# Designing a minibinder for the exodeoxyribonuclease VII small subunit

The target is the exodeoxyribonuclease VII small subunit from a Bacteroidales bacterium.

Target sequence: MKTETYTQKFEELTKIVKDLEKGDIAIDEMTEKIKKALVLIQDCKQSLNTVNEDVSKIIDEINIANDDY

Starting binder: SSKIEILLFAFMLLEEFIDLLYRILQRYMRKIRNAKRGSEEYHHEDDGSDDHPSVDYDDDDDEERDLRKLLRAIKKMMKDFRKDMKEFEKKEA

This is the structural model for those sequences.
């Protein structure tokens, strides 16, 4: 079961960035947190691309059917 | 149309995170570089050139090498995001 949704990934990403902005992190921890953040961003991007393609398809069909104005 | 605006906003937020990570990492690399230059003032006897073996500097460069790899990965991700955003805007046009 995939427990991490886009919202959970985004919240985790926000927390990591907040910790990095504080600057109280040792270099080794900083490197690990940045790597984790990059993975989260890639996962979020993939989720958005999948949703974007499906949503664009649905919106195009709605716009064609409701293309009154 | 509002769902497309939300997706574009989400992409922009992710791009902002990438840019912020890049700035934070650059700041840390500058800090490390400045700290190394500061401590070099107290090594007056390294001019002996008999300590010319290059072995001593590899350990310090490993962390900087890892940080540079991260910078390259962040830059690549920024390029990919901008490419995807352009293609998304092209679909909207």
């Amino acid at each position: 079961m995939k427990t991490e949704t886009y919202t959970q990934k985004f919240e985790e990403l926000t927390k990591i960035v907040k910790d990095l902005e504080k600057g109280d992190i040792a270099i080794d921890e900083m490197t690990e947190k940045i790597k984790k953040a990059l993975v989260l961003i890639q996962d979020c991007k993939q989720s958005l691309n999948t949703v974007n393609e499906d949503v664009s398809k649905i919106i195009d069909e709605i716009n064609i059917a409701n293309d009154d104005y | 149309s509002s769902k497309i605006e939300i997706l574009l906003f989400a992409f922009m937020l992710l791009e902002e995170f990438i840019d912020l990570l890049y700035r934070i990492l650059q700041r840390y690399m500058r800090k490390i570089r400045n700290a190394k230059r500061g401590s070099e003032e107290y090594h007056h006897e390294d001019d002996g050139s008999d300590d010319h073996p290059s072995v001593d500097y590899d350990d310090d460069d490993d962390e900087e090498r890892d940080l540079r790899k991260l910078l390259r990965a962040i830059k690549k991700m920024m390029k990919d995001f901008r490419k995807d955003m352009k293609e998304f805007e092209k679909k909207e046009a």

All structures and binding changes here are computed predictions, and none has been confirmed by measurement.

## Around target Val17 and Glu21

Problem 1. Does p.Leu13Gln/p.Leu21Ile in the binder improve predicted binding, or is it a liability?

Solution. It improves binding in the model and becomes the parent, the design on which further swaps are made. On the binder's first helix, Gln13 rests against target Phe10, as leucine did. Position 21 trades target Ala37 for Val17 and Ile34. Bridging these larger hydrophobic residues may help, though neither swap is tested alone.

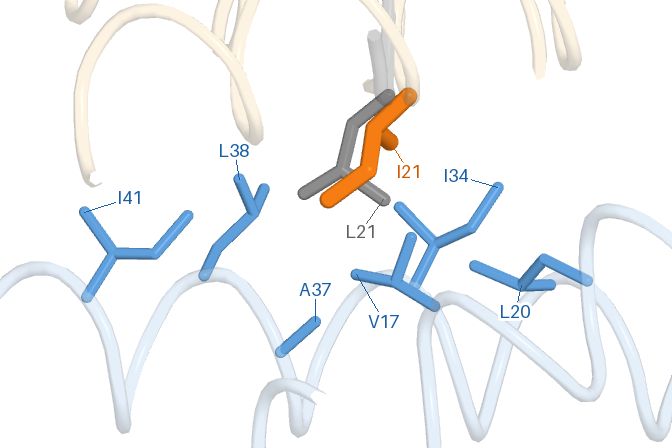
The p.Leu21Ile swap near target Val17, Ile34 and Ala37, with the old side chain gray, the new one orange and target residues blue. In every panel, a dashed line is a polar contact in that particular model; the text counts only contacts that most of the models share.

Problem 2. Does the p.Phe17Leu/p.Leu67Ala/p.Asp84Met variant hold the target more tightly?

Solution. Seemingly not; its predicted grip is similar, so the parent stays. Binder Leu17 keeps target Phe10, Leu13 and Val17 but loses Thr14. On the second helix, Ala67 releases target Ile27 and Thr31, while Met84 gives up a salt bridge to target Lys45 but touches both it and Asn49. Binder Lys91 gains a hydrogen bond to target Ser56, so gains may offset losses.

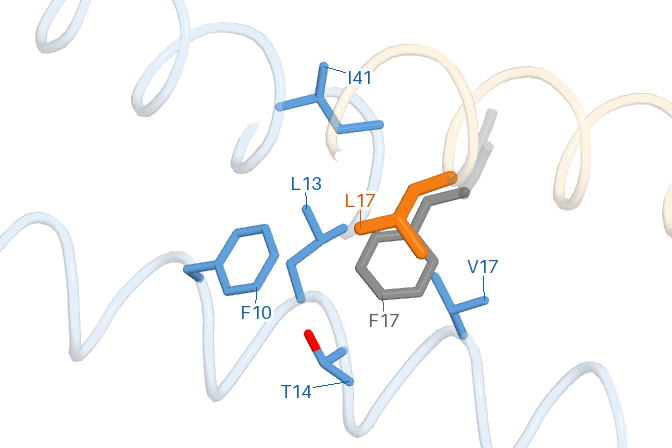
The p.Phe17Leu swap beside target Phe10, Leu13, Thr14 and Val17.

Problem 3. Relative to the parent, is p.Leu20Arg/p.Ile24Thr/p.Lys91Gln a tighter or looser binder?

Solution. Tighter, by prediction, and it becomes the parent. Binder Arg20 still lies against target Val17 and adds a salt bridge to Glu21, a plausible source of the gain. Thr24 keeps target Leu20 but leaves Glu21, Gln91 loses a glancing contact with target Asn52, and binder Leu14 leaves target Phe10.

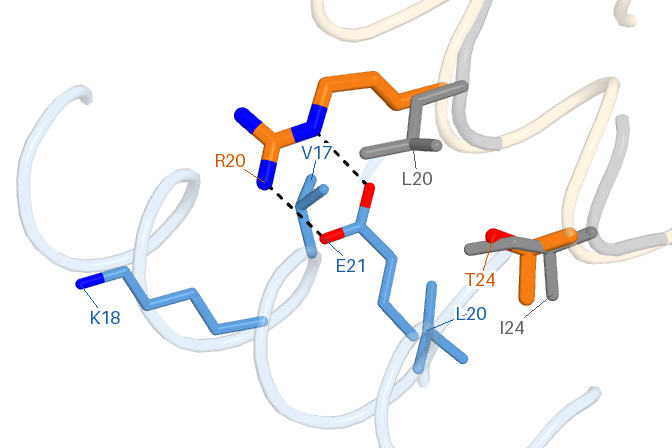
The p.Leu20Arg/p.Ile24Thr swaps beside target Val17, Leu20 and Glu21.

## Around target Leu38 and Lys45

Problem 4. Would p.Ala10Gly/p.Met77Arg/p.Asp84Glu disrupt binding?

Solution. Yes, predicted binding suffers, and the parent stays. Binder Met77 nestles against target Leu38, Ile41 and Gln42, whereas arginine only grazes Leu38 and Gln42. A charge probably suits this largely hydrophobic patch poorly. Gly10 also loosens contact with target Leu48, while Glu84 keeps the salt bridge to target Lys45.

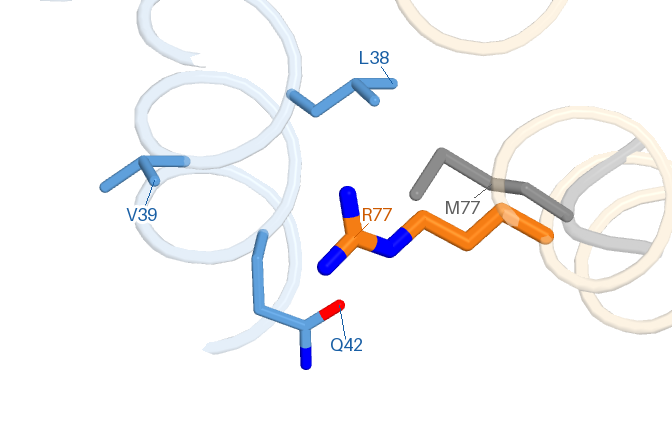
The p.Met77Arg swap near target Leu38 and Gln42, with the old binder laid onto the new pose.

Problem 5. What would you expect p.Asp47Ala/p.Asp84Glu to do to binding strength, if anything?

Solution. Probably nothing; the prediction is about level, and the parent stays. Binder position 47 sits in a loop without lasting target contact, and either acid at 84 pairs with target Lys45.

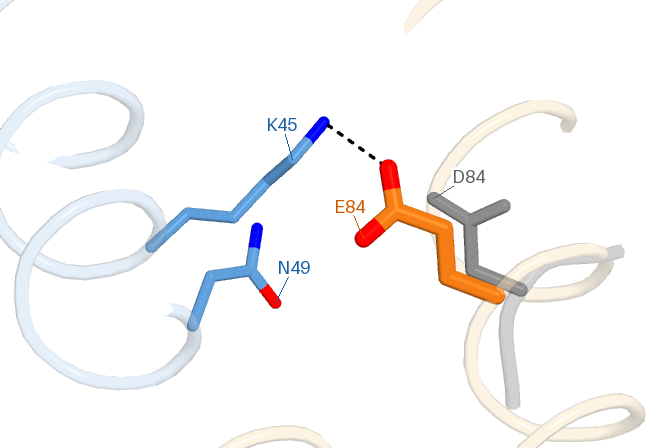
The p.Asp84Glu swap beside target Lys45 and Asn49.

## The target face lined by Phe10, Val17 and Ile34

Problem 6. Does p.Arg20His/p.Ile21Asp/p.Tyr28Leu improve binding, or is it a liability?

Solution. It is a severe predicted liability and is dropped. No reliable complex emerges, so explanations rest on the parent. Binder Asp21 would put a charge against target Val17 and Ile34, and His20 would weaken the pairing with target Glu21. Leu28 lacks the hydroxyl of Tyr28, which hydrogen-bonds to the backbone of target Ile25 and lies against Ile27 and Met30.

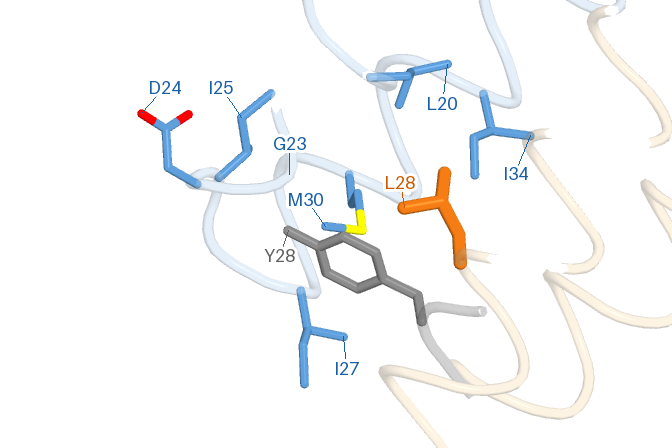
The p.Tyr28Leu swap near target Ile25, Ile27 and Met30.

Problem 7. Does the p.Phe17Trp/p.Ile21Phe/p.Tyr28Trp variant hold the target more tightly?

Solution. Seemingly not; its predicted grip loosens drastically, and the parent stays. The model cannot place it with confidence. Every swap enlarges a side chain that already meets the target, so crowding is plausible.

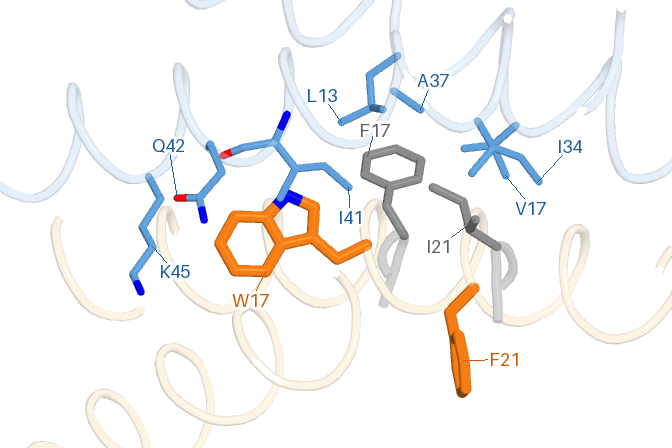
The p.Phe17Trp/p.Ile21Phe swaps near target Leu13, Val17 and Ile34, with the variant laid onto the parent's pose.

Problem 8. Is p.Gln13Phe/p.Ile21Val a tighter or looser binder than the parent?

Solution. Far looser, by prediction, so it is dropped. Binder Phe13 still meets target Phe10, but the shorter Val21 keeps target Ile34 and loses Val17. Binder Leu14 actually gains target Phe10 and Leu48, so the contacts hardly explain so large a fall.

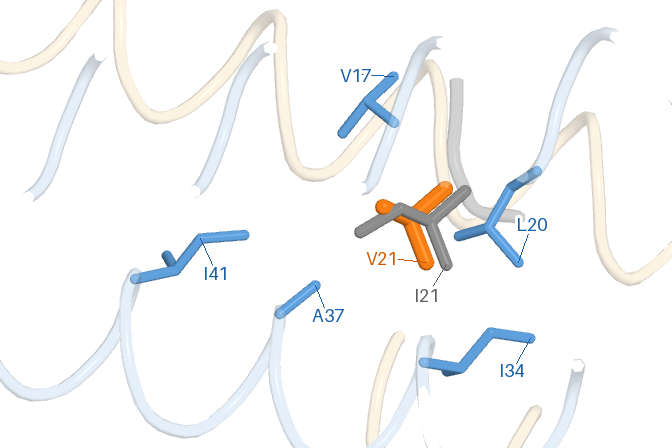
The p.Ile21Val swap near target Val17 and Ile34.

Problem 9. Would p.Leu14Phe/p.Leu25Arg/p.Phe88Leu disrupt binding?

Solution. Yes, severely in the model, and the parent stays. No trustworthy pose results. In the parent, binder Leu14, Leu25 and Phe88 touch target Cys44, Ile34 and Asn52, respectively. Added bulk at 14 or a charge beside target Ile34 could be responsible.

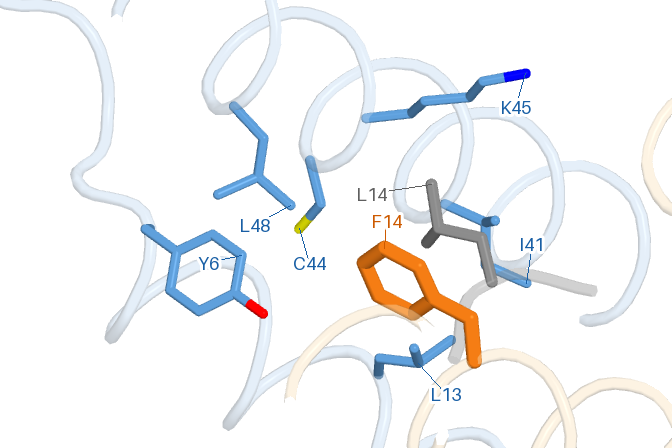
The p.Leu14Phe swap near target Ile41, Cys44 and Leu48.

Problem 10. What would you expect p.Arg20Tyr/p.Leu25Thr/p.Asp84Asn to do to binding strength?

Solution. Probably weaken it, so the parent stays. The binder's salt bridges to target Glu21 and Lys45 vanish, although Tyr20 still touches target Val17 and Glu21. Thr25 scarcely reaches target Ile34, and binder Ile21 and Thr24 lose their hydrophobic partners. Lost packing may matter as much as lost charge.

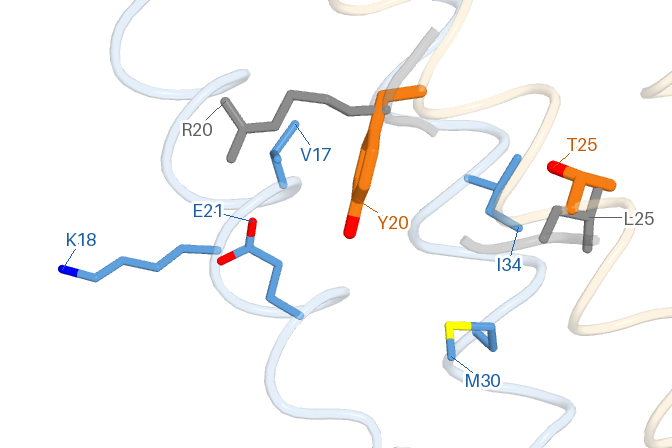
The p.Arg20Tyr/p.Leu25Thr swaps near target Val17, Glu21 and Ile34.

Problem 11. Does p.Gln13Leu/p.Phe17Asn/p.Arg20His improve binding, or is it a liability?

Solution. It is a predicted liability and is dropped. Binder Leu13 keeps target Phe10, but Asn17 loses Phe10 and Thr14 and sets a polar amide against target Leu13 and Val17. His20 offers target Glu21 a hydrogen bond in place of a salt bridge. Either change could be costly.

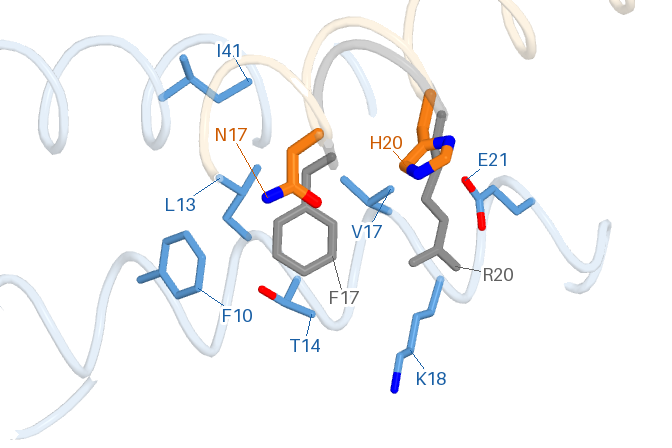
The p.Phe17Asn/p.Arg20His swaps near target Leu13, Val17 and Glu21.

Problem 12. Does the p.Leu14Pro/p.Ile21Leu/p.Thr24Ile variant hold the target more tightly?

Solution. Seemingly not; predicted binding falls steeply, with no dependable pose, and the parent stays. Binder Leu21 and Ile24 both occur in the starting design, which does dock. Suspicion therefore falls on Pro14, which could break the first helix opposite target Cys44.

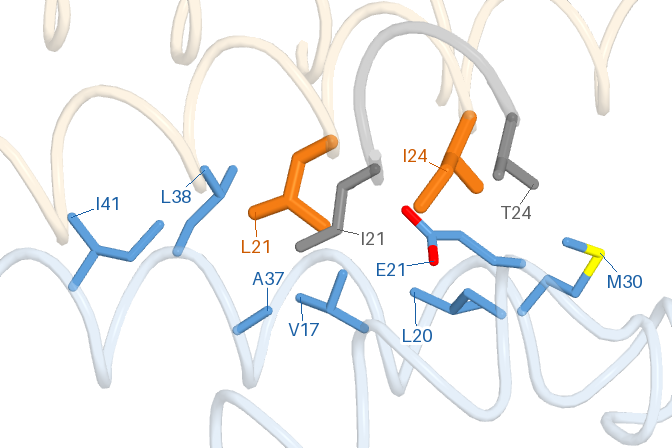
The p.Ile21Leu/p.Thr24Ile swaps near target Val17, Leu20 and Glu21.

## Both binder helices and the target's Ile34 to Asn52 stretch

Problem 13. Is p.Leu7Val/p.Phe17Ala/p.Phe81Val a tighter or looser binder than the parent?

Solution. Tighter, by prediction, and it becomes the parent. Binder Val7 shifts from target Val51 and Asn52 to Leu48, Ala17 touches only target Leu13, and Val81 keeps target Lys45 but loses Ile41. Meanwhile, binder Ala10, Leu14 and Ile21 gain target Tyr6, Phe10 and Leu20, respectively. The smaller side chains together may let the helices settle more snugly.

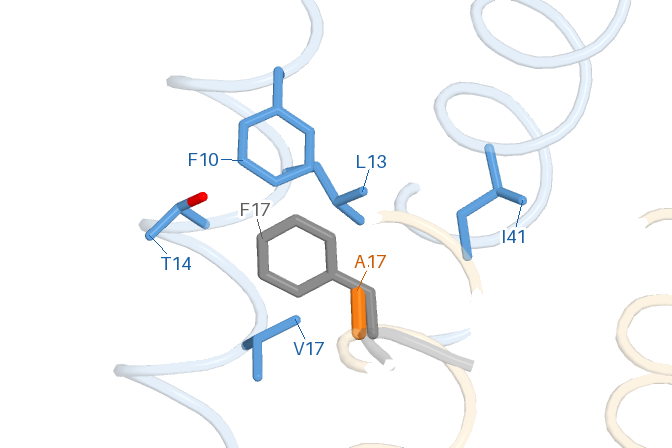
The p.Phe17Ala swap near target Phe10, Leu13 and Val17.

Problem 14. Would p.Ile18Val/p.Leu70Ile/p.Val81Ile disrupt binding?

Solution. Yes, predicted binding weakens, and the parent stays. Binder Val18 and Ile81 keep target Ile41 and Lys45, respectively. Ile70, however, only brushes target Thr31 and Ile34, and binder Phe88 leaves target Asn52. Leucine's branching, farther from the backbone, may fit position 70 better.

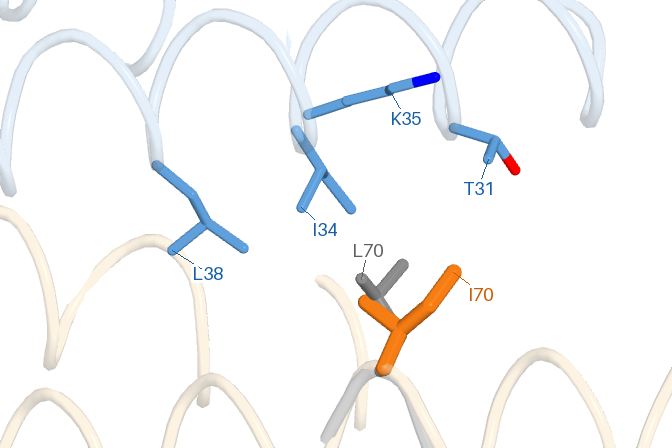
The p.Leu70Ile swap beside target Thr31 and Ile34.

Problem 15. What would you expect p.Met77His/p.Asp80Asn/p.Asp84Glu to do to binding strength?

Solution. Probably weaken it, so it is dropped. Binder His77 and Asn80 hydrogen-bond to target Lys45, while Glu84 loses that salt bridge. His77 gives up target Leu38 and Gln42, and binder Leu14, Ile21 and Ile74 also shed hydrophobic contacts. The new hydrogen bonds apparently cannot repay these losses.

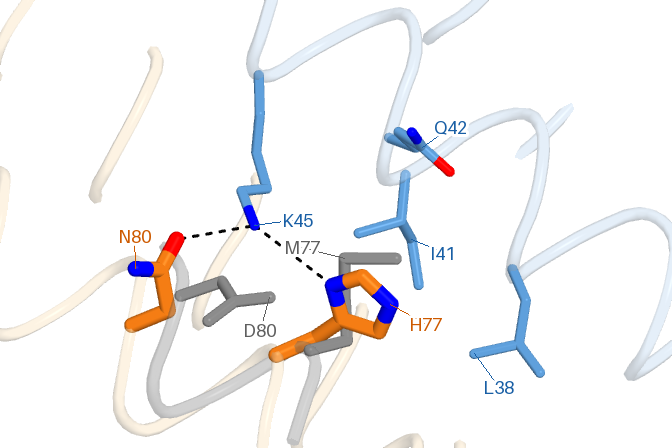
The p.Met77His/p.Asp80Asn swaps near target Leu38, Ile41 and Lys45.

Problem 16. Does p.Lys3Val/p.Ala10Gly/p.Glu87Asp improve predicted binding, or is it a liability?

Solution. Neither; it is about neutral, and the parent stays. Binder Gly10 barely reaches target Tyr6 and Leu48, which alanine's methyl group contacts. Val3 picks up target Val55, perhaps compensating. Position 87 makes no stable contact either way.

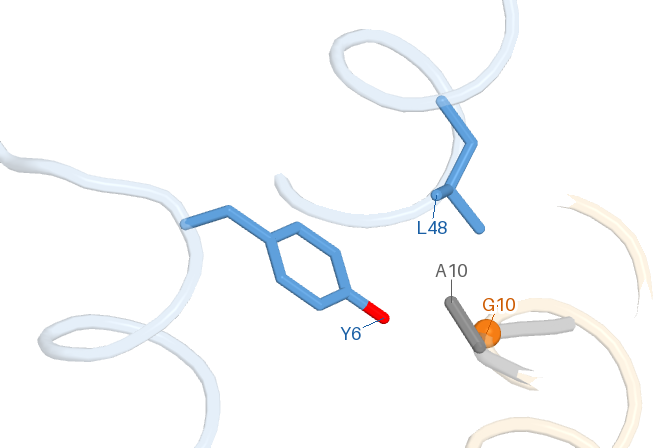
The p.Ala10Gly swap beside target Tyr6 and Leu48.

Problem 17. Does the p.Asp62Arg/p.Asp84Glu variant hold the target more tightly?

Solution. Seemingly not; its predicted grip is similar, and the parent stays. Binder position 62 does not engage the target with either charge. Glu84 preserves aspartate's salt bridge to target Lys45 and hydrogen bond to Asn49.

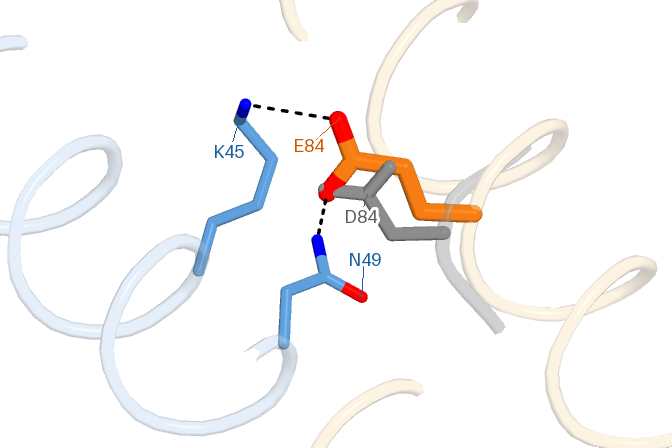
The p.Asp84Glu swap next to target Lys45 and Asn49.

Problem 18. Is p.Ala10Gly/p.Thr24Ile/p.Tyr42Ala a tighter or looser binder than the parent?

Solution. Looser, by prediction, so it is dropped. Binder Gly10 again slackens against target Tyr6 and Leu48, and position 42 has no lasting target contact. Ile24 adds target Glu21, but binder Arg20 stops packing against that residue and binder Ile21 leaves target Leu20. Isoleucine may be crowding its neighbors.

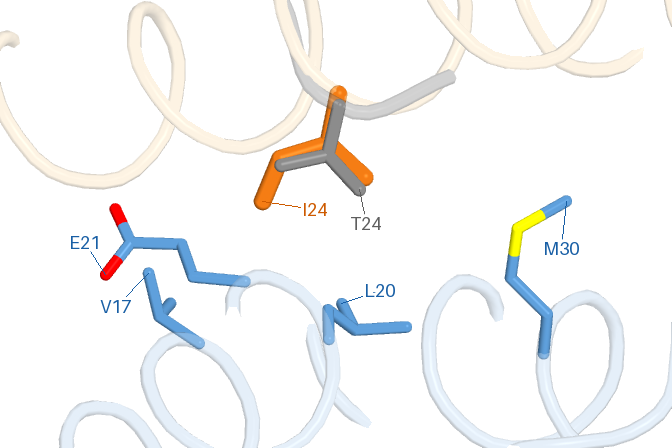
The p.Thr24Ile swap beside target Leu20 and Glu21.

## What this target wants

The best design comes from step 13 and carries the swaps of steps 1, 3 and 13. It is predicted to bind far better than the starting design, with a confidently modelled interface.

Final binder: SSKIEIVLFAFMQLEEAIDRIYRTLQRYMRKIRNAKRGSEEYHHEDDGSDDHPSVDYDDDDDEERDLRKLLRAIKKMMKDVRKDMKEFEKQEA

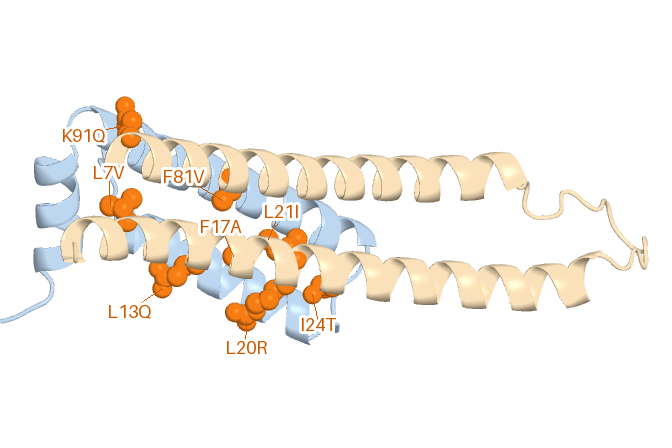
The whole final complex, with the target pale blue, the binder pale orange and side chains that differ from the start as orange spheres.

The predictions favor a closely fitted hydrophobic core, though swaps made in groups leave individual roles uncertain. On the binder's first helix, they favor Leu14 against target Phe10 and Cys44, Ile21 against target Val17, Leu20 and Ile34, Leu25 against target Ile34, and Tyr28 against target Ile27 and Met30. On the second, they favor Leu70 beside target Thr31 and Ile34, and flexible, nonpolar Met77 across target Leu38, Ile41 and Gln42. Small side chains at binder positions 7, 17 and 81 do well together.

At the edges, the models favor binder Arg20 paired with target Glu21, with a compact Thr24 nearby. Either acid at binder position 84 can pair with target Lys45, although one variant holds level without that bridge. The predictions discourage charged or polar replacements at binder positions 21, 25 and 77, added bulk in the core, and proline within the first helix.